Scientist: The target is a PRC-barrel domain-containing protein: MRFCDLTEKEVINVCDCKCLGNVHDLDIDECDGTIRALIVPGPGKWFGCFCREFELFIPWCKIVRIGPDIILVDIDEKEAKHKV

The starting nanobody, numbered sequentially along its chain, is: QVQLQESGGGLVQPGGSLRLSCAASGYTSSRAIMNWVRQAPGEGREWVSGIVVSDGFPYYADSVKGRFTIARDNVKNTLYLLMDSLKSDDTAVYYCARREYGSRGRPSHNYWGQGTQVTVSS

Computed backbone of the complex, before any changes:
Amino acid sequence: MRFCDLTEKEVINVCDCKCLGNVHDLDIDECDGTIRALIVPGPGKWFGCFCREFELFIPWCKIVRIGPDIILVDIDEKEAKHKV
Amino acid sequence: QVQLQESGGGLVQPGGSLRLSCAASGYTSSRAIMNWVRQAPGEGREWVSGIVVSDGFPYYADSVKGRFTIARDNVKNTLYLLMDSLKSDDTAVYYCARREYGSRGRPSHNYWGQGTQVTVSS
């Protein structure tokens, strides 16, 4: 799977059925090359992108499934927010 | 426009079983997820189980794994929740929810049913 393929999938949080958007970036452990997290931009586009103050940091272990058209995750959105 | 109607709720003894149904009418997009969400008296909503419509992948809350089974009949456009080994903590109004995620540049839609009461008397 290429990163480009991953970014085309919708990220959906199972706990509230909320569409979180698409993966924009990865957090990679440079020691062993593993993916620590998927990075999803915050909801700035909902407010017209004037100020993006956070992104969602979705640890790899919180991924339920990477499917053909969606990525299912199980996160607490408040805990996943990281200030940009 | 999609309309969702739940049925199959009722009164059951602890350890019993029920099958909930959620009939969907109108729009039939495969780009969707469907979920069961429950709300006990005086509590917030708690998601229970869901299914990815396009490939049939089921997923469950830890509190119901091994006891509940979600299934979908594509021909009847109906979502089911088979509930086994019911406990008093499962008493709640059960809602069917459908989230349609758009293709590129198109908005998503979220639909909810009216709910069906499940009561497990101890």

Colleague: All the structures and effects on binding here come from computation, not measurement.

Scientist: Round 1 combines D55I, F57W and Y101W. In the binder's CDR2, Asp55 forms a salt bridge with target Arg65, and Phe57 rests on Arg65 and Leu72. In CDR3, Tyr101 lies against target Glu10, Ile12, Asp69 and Ile70, hydrogen bonding to Asp69. What happens?

Colleague: Predicted affinity falls sharply, and no reliable binding pose emerges. Losing a charge pair or enlarging either ring could be responsible. The start remains the parent sequence, which changes only when a variant beats it.

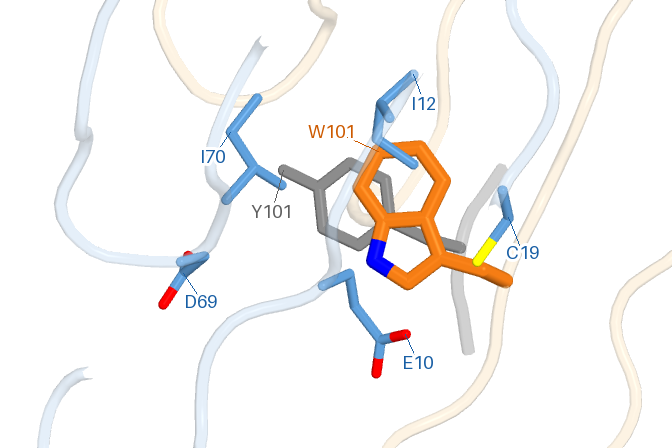
Y101W beside target Glu10, Ile12, Asp69 and Ile70, with the old side chain gray, the new one orange and target residues blue. The close-ups each come from a single predicted structure, whose polar contacts are dashed; a bond that most other predictions lack is treated as absent in the text.

Scientist: Next is S103R, at a CDR3 serine with no lasting target contact.

Colleague: It is predicted to improve binding and joins the parent sequence. Arg103 only grazes target Glu10, but binder Arg104 gains a backbone hydrogen bond to that glutamate. Extra positive charge may draw the loop toward the acid.

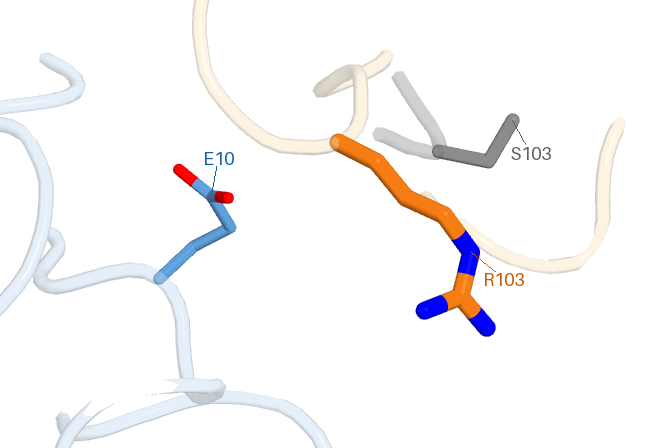
S103R near target Glu10.

Scientist: What about I33T in CDR1, where the isoleucine meets target Ile12 and Cys17?

Colleague: It is predicted to be harmless but no better, so Ile33 stays. Threonine only brushes target Ile12 and Ile70, and binder Arg99 leaves target Cys19. The contacts don't explain this tolerance.

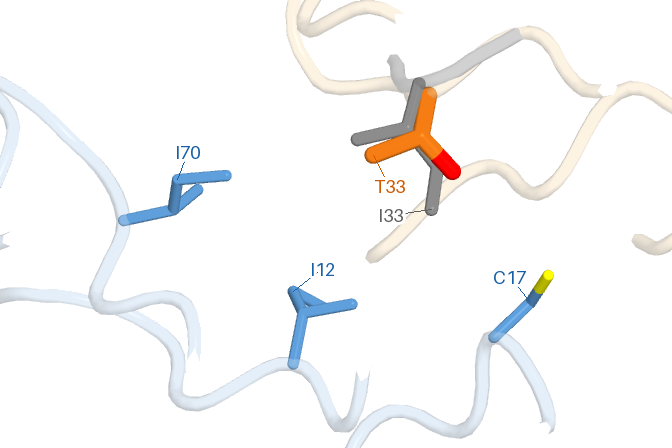
I33T with target Ile12, Cys17 and Ile70.

Scientist: Round 4 is D55A. Asp55 pairs with target Arg65 but also sits near the like-charged Asp69.

Colleague: The variant is expected to be a far weaker binder, and its placement is uncertain. The salt bridge probably outweighs any repulsion.

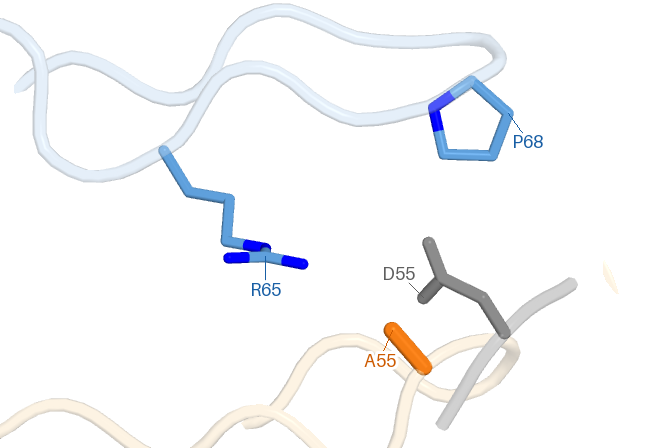
D55A beside target Arg65 and Pro68.

Scientist: Y101F removes the hydroxyl that bonds to target Asp69, keeping the ring that meets Glu10, Ile12 and Ile70.

Colleague: It underperforms in silico. Phenylalanine keeps those ring contacts and adds target Cys19, but the Asp69 bond goes, as does binder Arg104's bond to Glu10. The hydroxyl may help position the whole loop.

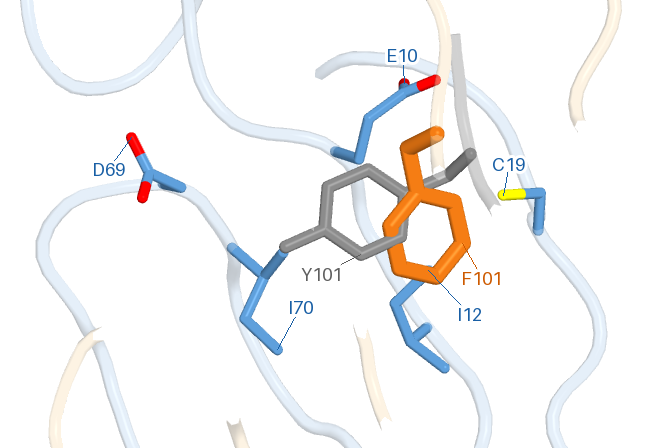
Y101F among target Glu10, Ile12, Cys19, Asp69 and Ile70.

Scientist: And V52S, at the CDR2 valine resting on target Ile70?

Colleague: That is predicted to impair binding severely, leaving no dependable pose. Small, polar serine is probably a poor partner for a hydrophobic surface.

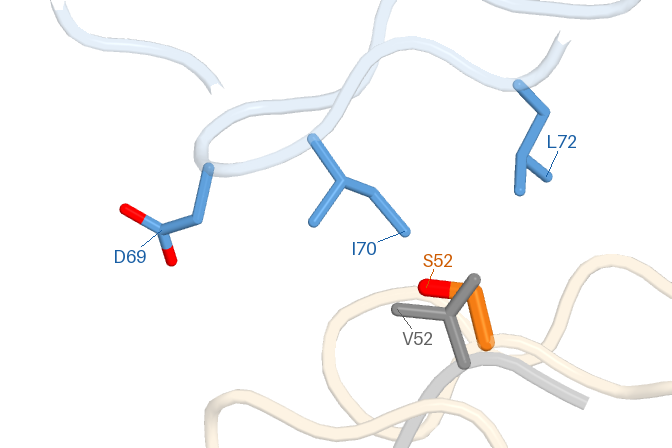
V52S near target Asp69, Ile70 and Leu72.

Scientist: F57K replaces the ring lying on target Arg65 and Leu72.

Colleague: Predicted affinity falls steeply. The complex is too uncertain for contacts to be read, but lysine plausibly gives up flat packing while bringing a positive charge next to Arg65.

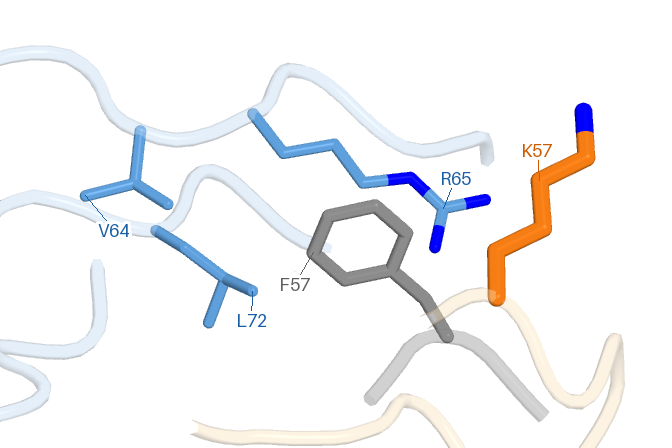
F57K with target Val64, Arg65 and Leu72.

Scientist: Round 8 joins F57L, Y101H and R103Y. These alter the ring on target Arg65 and Leu72, the tyrosine bonded to Asp69, and the arginine grazing Glu10.

Colleague: Together they are predicted to be very harmful, with no trustworthy pose. Shrinking two aromatic side chains may cost packing, though no single mutation can be blamed.

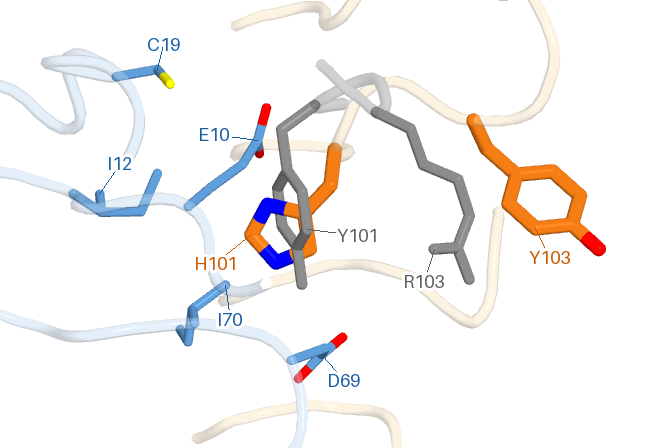
Y101H and R103Y with target Glu10, Ile12, Asp69 and Ile70.

Scientist: How does S54H fare? That CDR2 serine hydrogen bonds to target Asp69.

Colleague: Predicted affinity holds about level, and Ser54 stays. Histidine finds no steady partner and some nearby packing goes, but binder Arg31 gains a salt bridge to Asp69, and binder Asn35 bonds to target Val14's backbone. These gains may offset the losses.

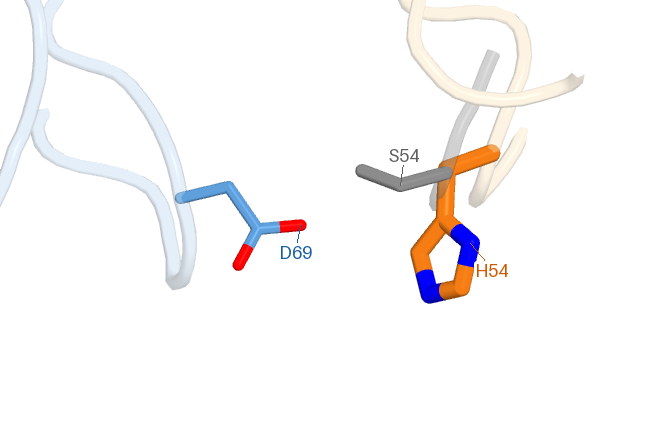
S54H beside target Asp69.

Scientist: Y101I puts a branched side chain where tyrosine spans target Glu10, Ile12 and Ile70 and bonds to Asp69.

Colleague: It is expected to be a weaker binder. Isoleucine reaches only Glu10 and Ile70, and binder Arg104 again loses its backbone bond. Tyrosine's reach and polar tip both seem useful.

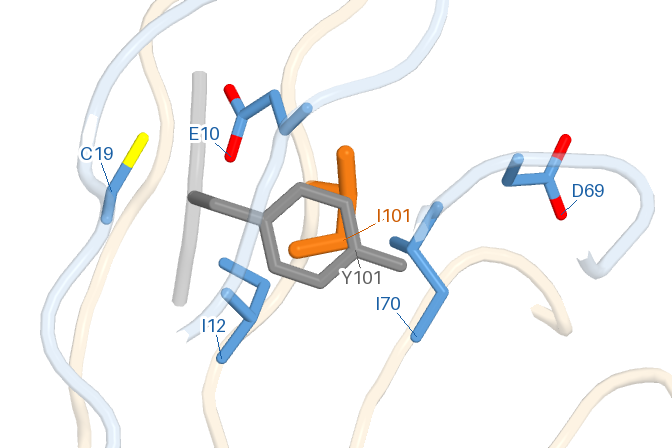
Y101I among target Glu10, Ile12, Asp69 and Ile70.

Scientist: Round 11 has D55A, Y59R and G102I. Asp55 pairs with target Arg65, CDR2's Tyr59 covers target Val14 and Leu72, and CDR3's Gly102 skims target Glu10.

Colleague: The variant underperforms badly in silico and cannot be placed reliably. D55A alone does likewise, so this says little about the other two.

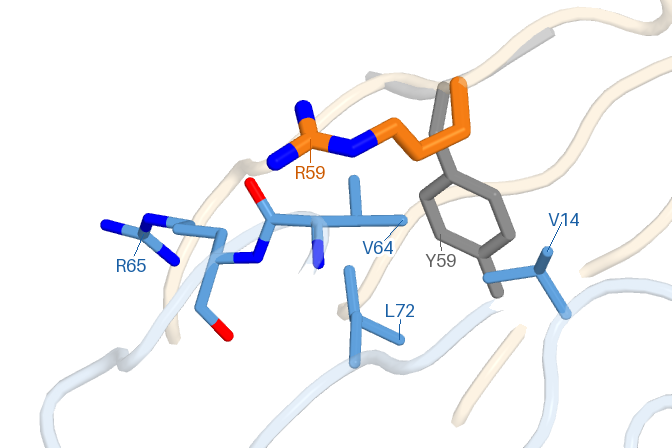
Y59R laid onto the parent's pose, near target Val14, Val64, Arg65 and Leu72.

Scientist: What of D55S, which swaps target Arg65's salt bridge partner for a neutral polar residue?

Colleague: It is predicted to impair binding greatly, and no convincing pose appears. Taken with alanine, this suggests the position needs the negative charge.

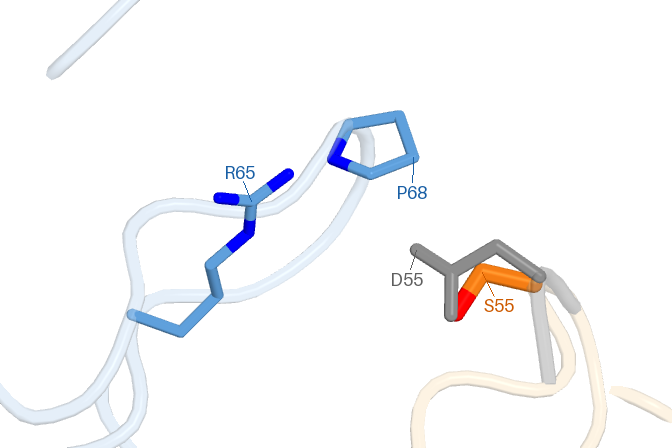
D55S beside target Arg65 and Pro68.

Scientist: Now R31Y, Y101G and R104Y. CDR1's Arg31 brushes target Glu10 and Asp69, Tyr101 bonds to Asp69 amid its ring contacts, and Arg104 has its backbone bond to Glu10.

Colleague: Predicted affinity falls a long way, with no credible pose. Removing the Tyr101 side chain is a likely contributor, as is losing two positive charges beside target acids, but the effects aren't separated.

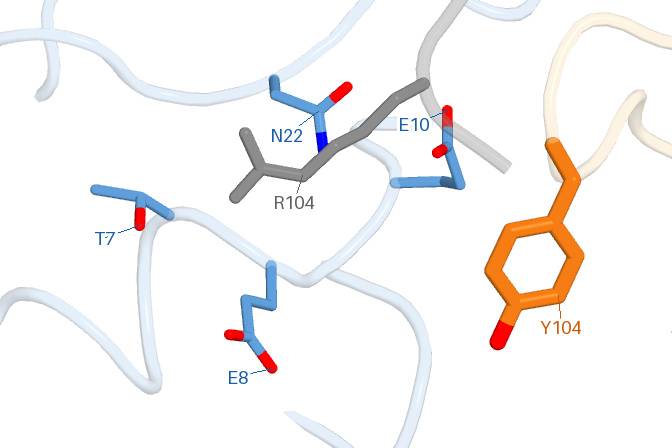
R104Y laid onto the parent's pose, near target Thr7, Glu8, Glu10 and Asn22.

Scientist: Round 14 is N35W, at a CDR1 asparagine touching target Cys17.

Colleague: Predicted affinity rises, and Trp35 enters the parent sequence. It still touches Cys17, while binder Arg31 gains a salt bridge to target Asp69, Asp55 meets target Pro68, and Phe57 reaches target Val64. The larger ring may fill spare room and settle the neighboring loops.

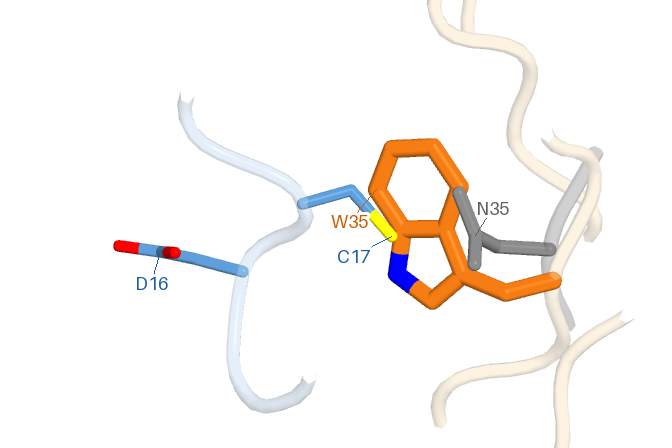
N35W with target Asp16 and Cys17.

Scientist: What does I33T do in this parent sequence, where Ile33 rests on target Cys17?

Colleague: Here it is predicted to be very harmful. Threonine hardly reaches Cys17, binder Arg99 leaves target Cys19, and Tyr101 loses its bond to target Asp69. Only Trp35 differs from round 3, so the fit with tryptophan apparently depends on Ile33.

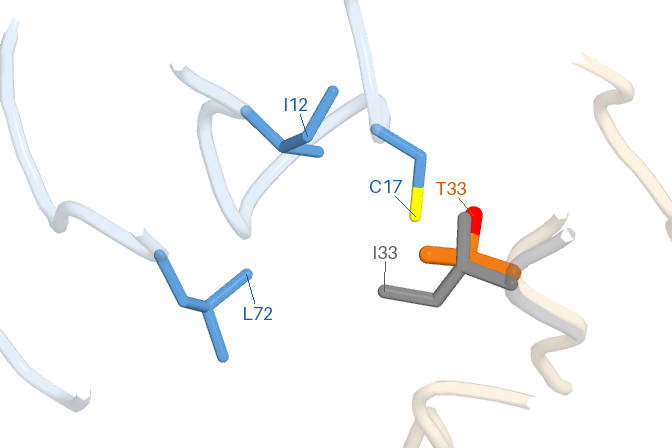
I33T near target Ile12, Cys17 and Leu72.

Scientist: R99L changes a CDR3 arginine that lies on target Cys17 and Cys19 and bonds to the Cys17 backbone.

Colleague: Predicted binding is essentially unchanged, and the parent sequence stands. Leucine contacts target Ile12 and Cys17, perhaps trading the hydrogen bond for hydrophobic packing of similar worth.

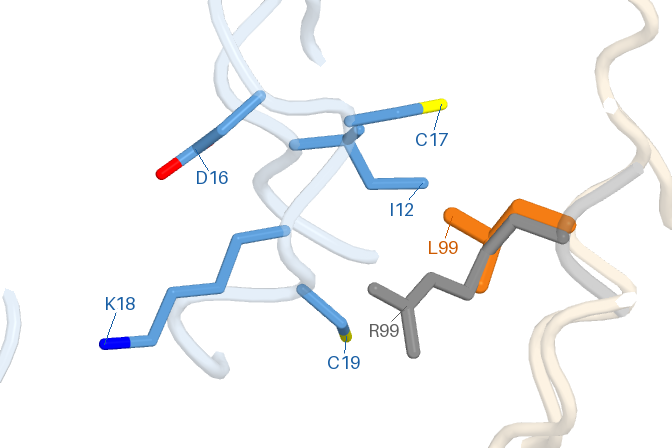
R99L with target Ile12, Cys17 and Cys19.

Scientist: And V52G, removing the side chain that sits on target Ile70?

Colleague: That is expected to be a much weaker binder, with an unresolved pose. As with serine, losing hydrophobic bulk is the likely cause, and glycine may also loosen the loop.

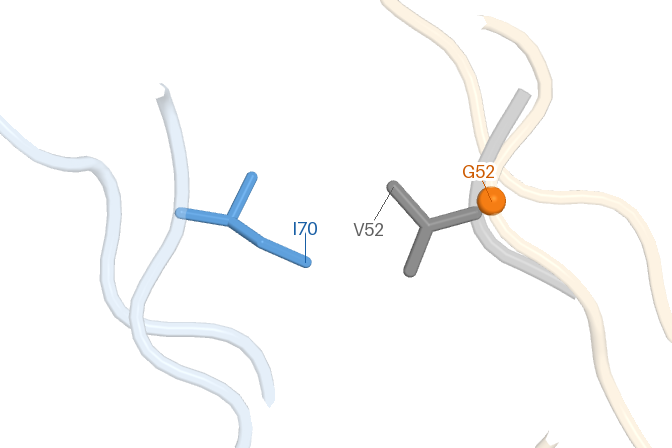
V52G laid onto the parent's pose, beside target Ile70.

Scientist: Round 18 combines V52I, R99L and P107G. Val52 touches target Ile70, Arg99 lies on target Cys17 and Cys19, and CDR3's Pro107 has no regular contact.

Colleague: The variant outperforms in silico, and all three are carried forward. Ile52 spans target Arg65, Ile70 and Leu72, while Leu99 covers target Ile12, Cys17 and Cys19. Gly107 has no steady partner, Phe57 leaves target Leu72, and Arg104 loses contacts at target Thr7 and Asn22. Broader packing by Ile52 is a plausible reason, but only R99L has a round of its own, where it is neutral.

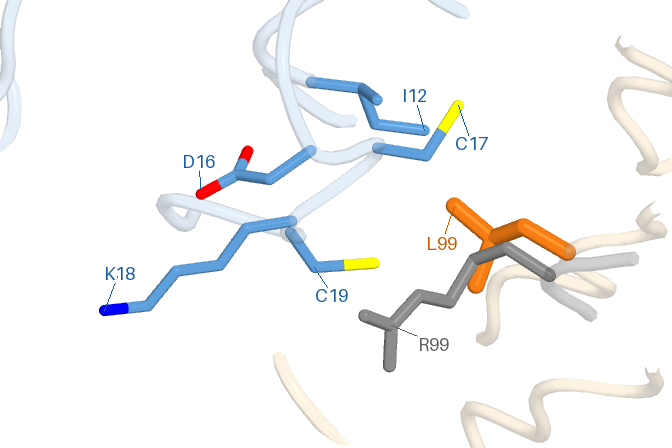
R99L among target Ile12, Asp16, Cys17, Lys18 and Cys19.

Scientist: G102K adds a positive charge where glycine skims target Glu10. Does it matter?

Colleague: Predicted affinity hardly moves, so Gly102 stays. Lysine also just skims Glu10, and binder Leu99 loses target Cys19. Without a salt bridge, this charge probably adds little.

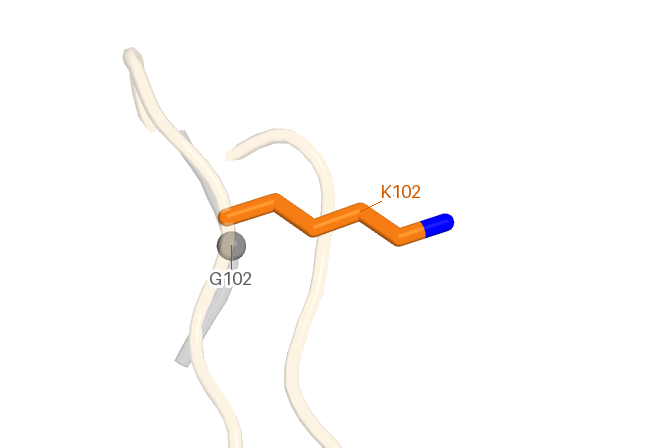
G102K, with no target residue close enough to be drawn.

Scientist: Which design is best overall?

Colleague: The round 18 design, carrying N35W, V52I, R99L, S103R and P107G, is predicted to bind far better than the start, with a confidently modelled interface: QVQLQESGGGLVQPGGSLRLSCAASGYTSSRAIMWWVRQAPGEGREWVSGIIVSDGFPYYADSVKGRFTIARDNVKNTLYLLMDSLKSDDTAVYYCARLEYGRRGRGSHNYWGQGTQVTVSS

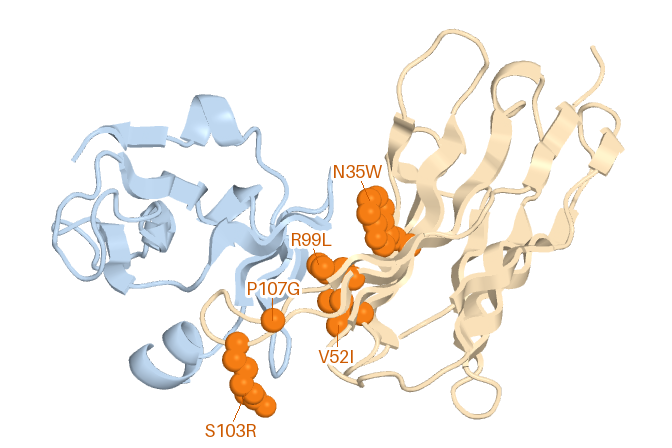
The final complex, with the target pale blue, the binder pale orange and side chains that differ from the start as orange spheres.

Scientist: So what does this target want from a binder?

Colleague: The predictions favor hydrophobic cover bordered by matching charges. Binder Ile33, Trp35 and Leu99 surround target Cys17, with Ile33 and Leu99 also on Ile12, though arginine is tolerated at 99. Binder Trp47 and Tyr59 cover target Val14. Position 52 wants a branched hydrophobic side chain against target Ile70, and phenylalanine suits position 57 against target Arg65.

Among polar contacts, they favor Asp55 opposite target Arg65, Tyr101 bonded to target Asp69, and arginines at 31, 103 and 104 around target Glu10. Positions 54 and 102 appear more forgiving. They argue against neutralizing Asp55, shrinking residue 52, putting lysine at 57, replacing Tyr101, or pairing Thr33 with Trp35.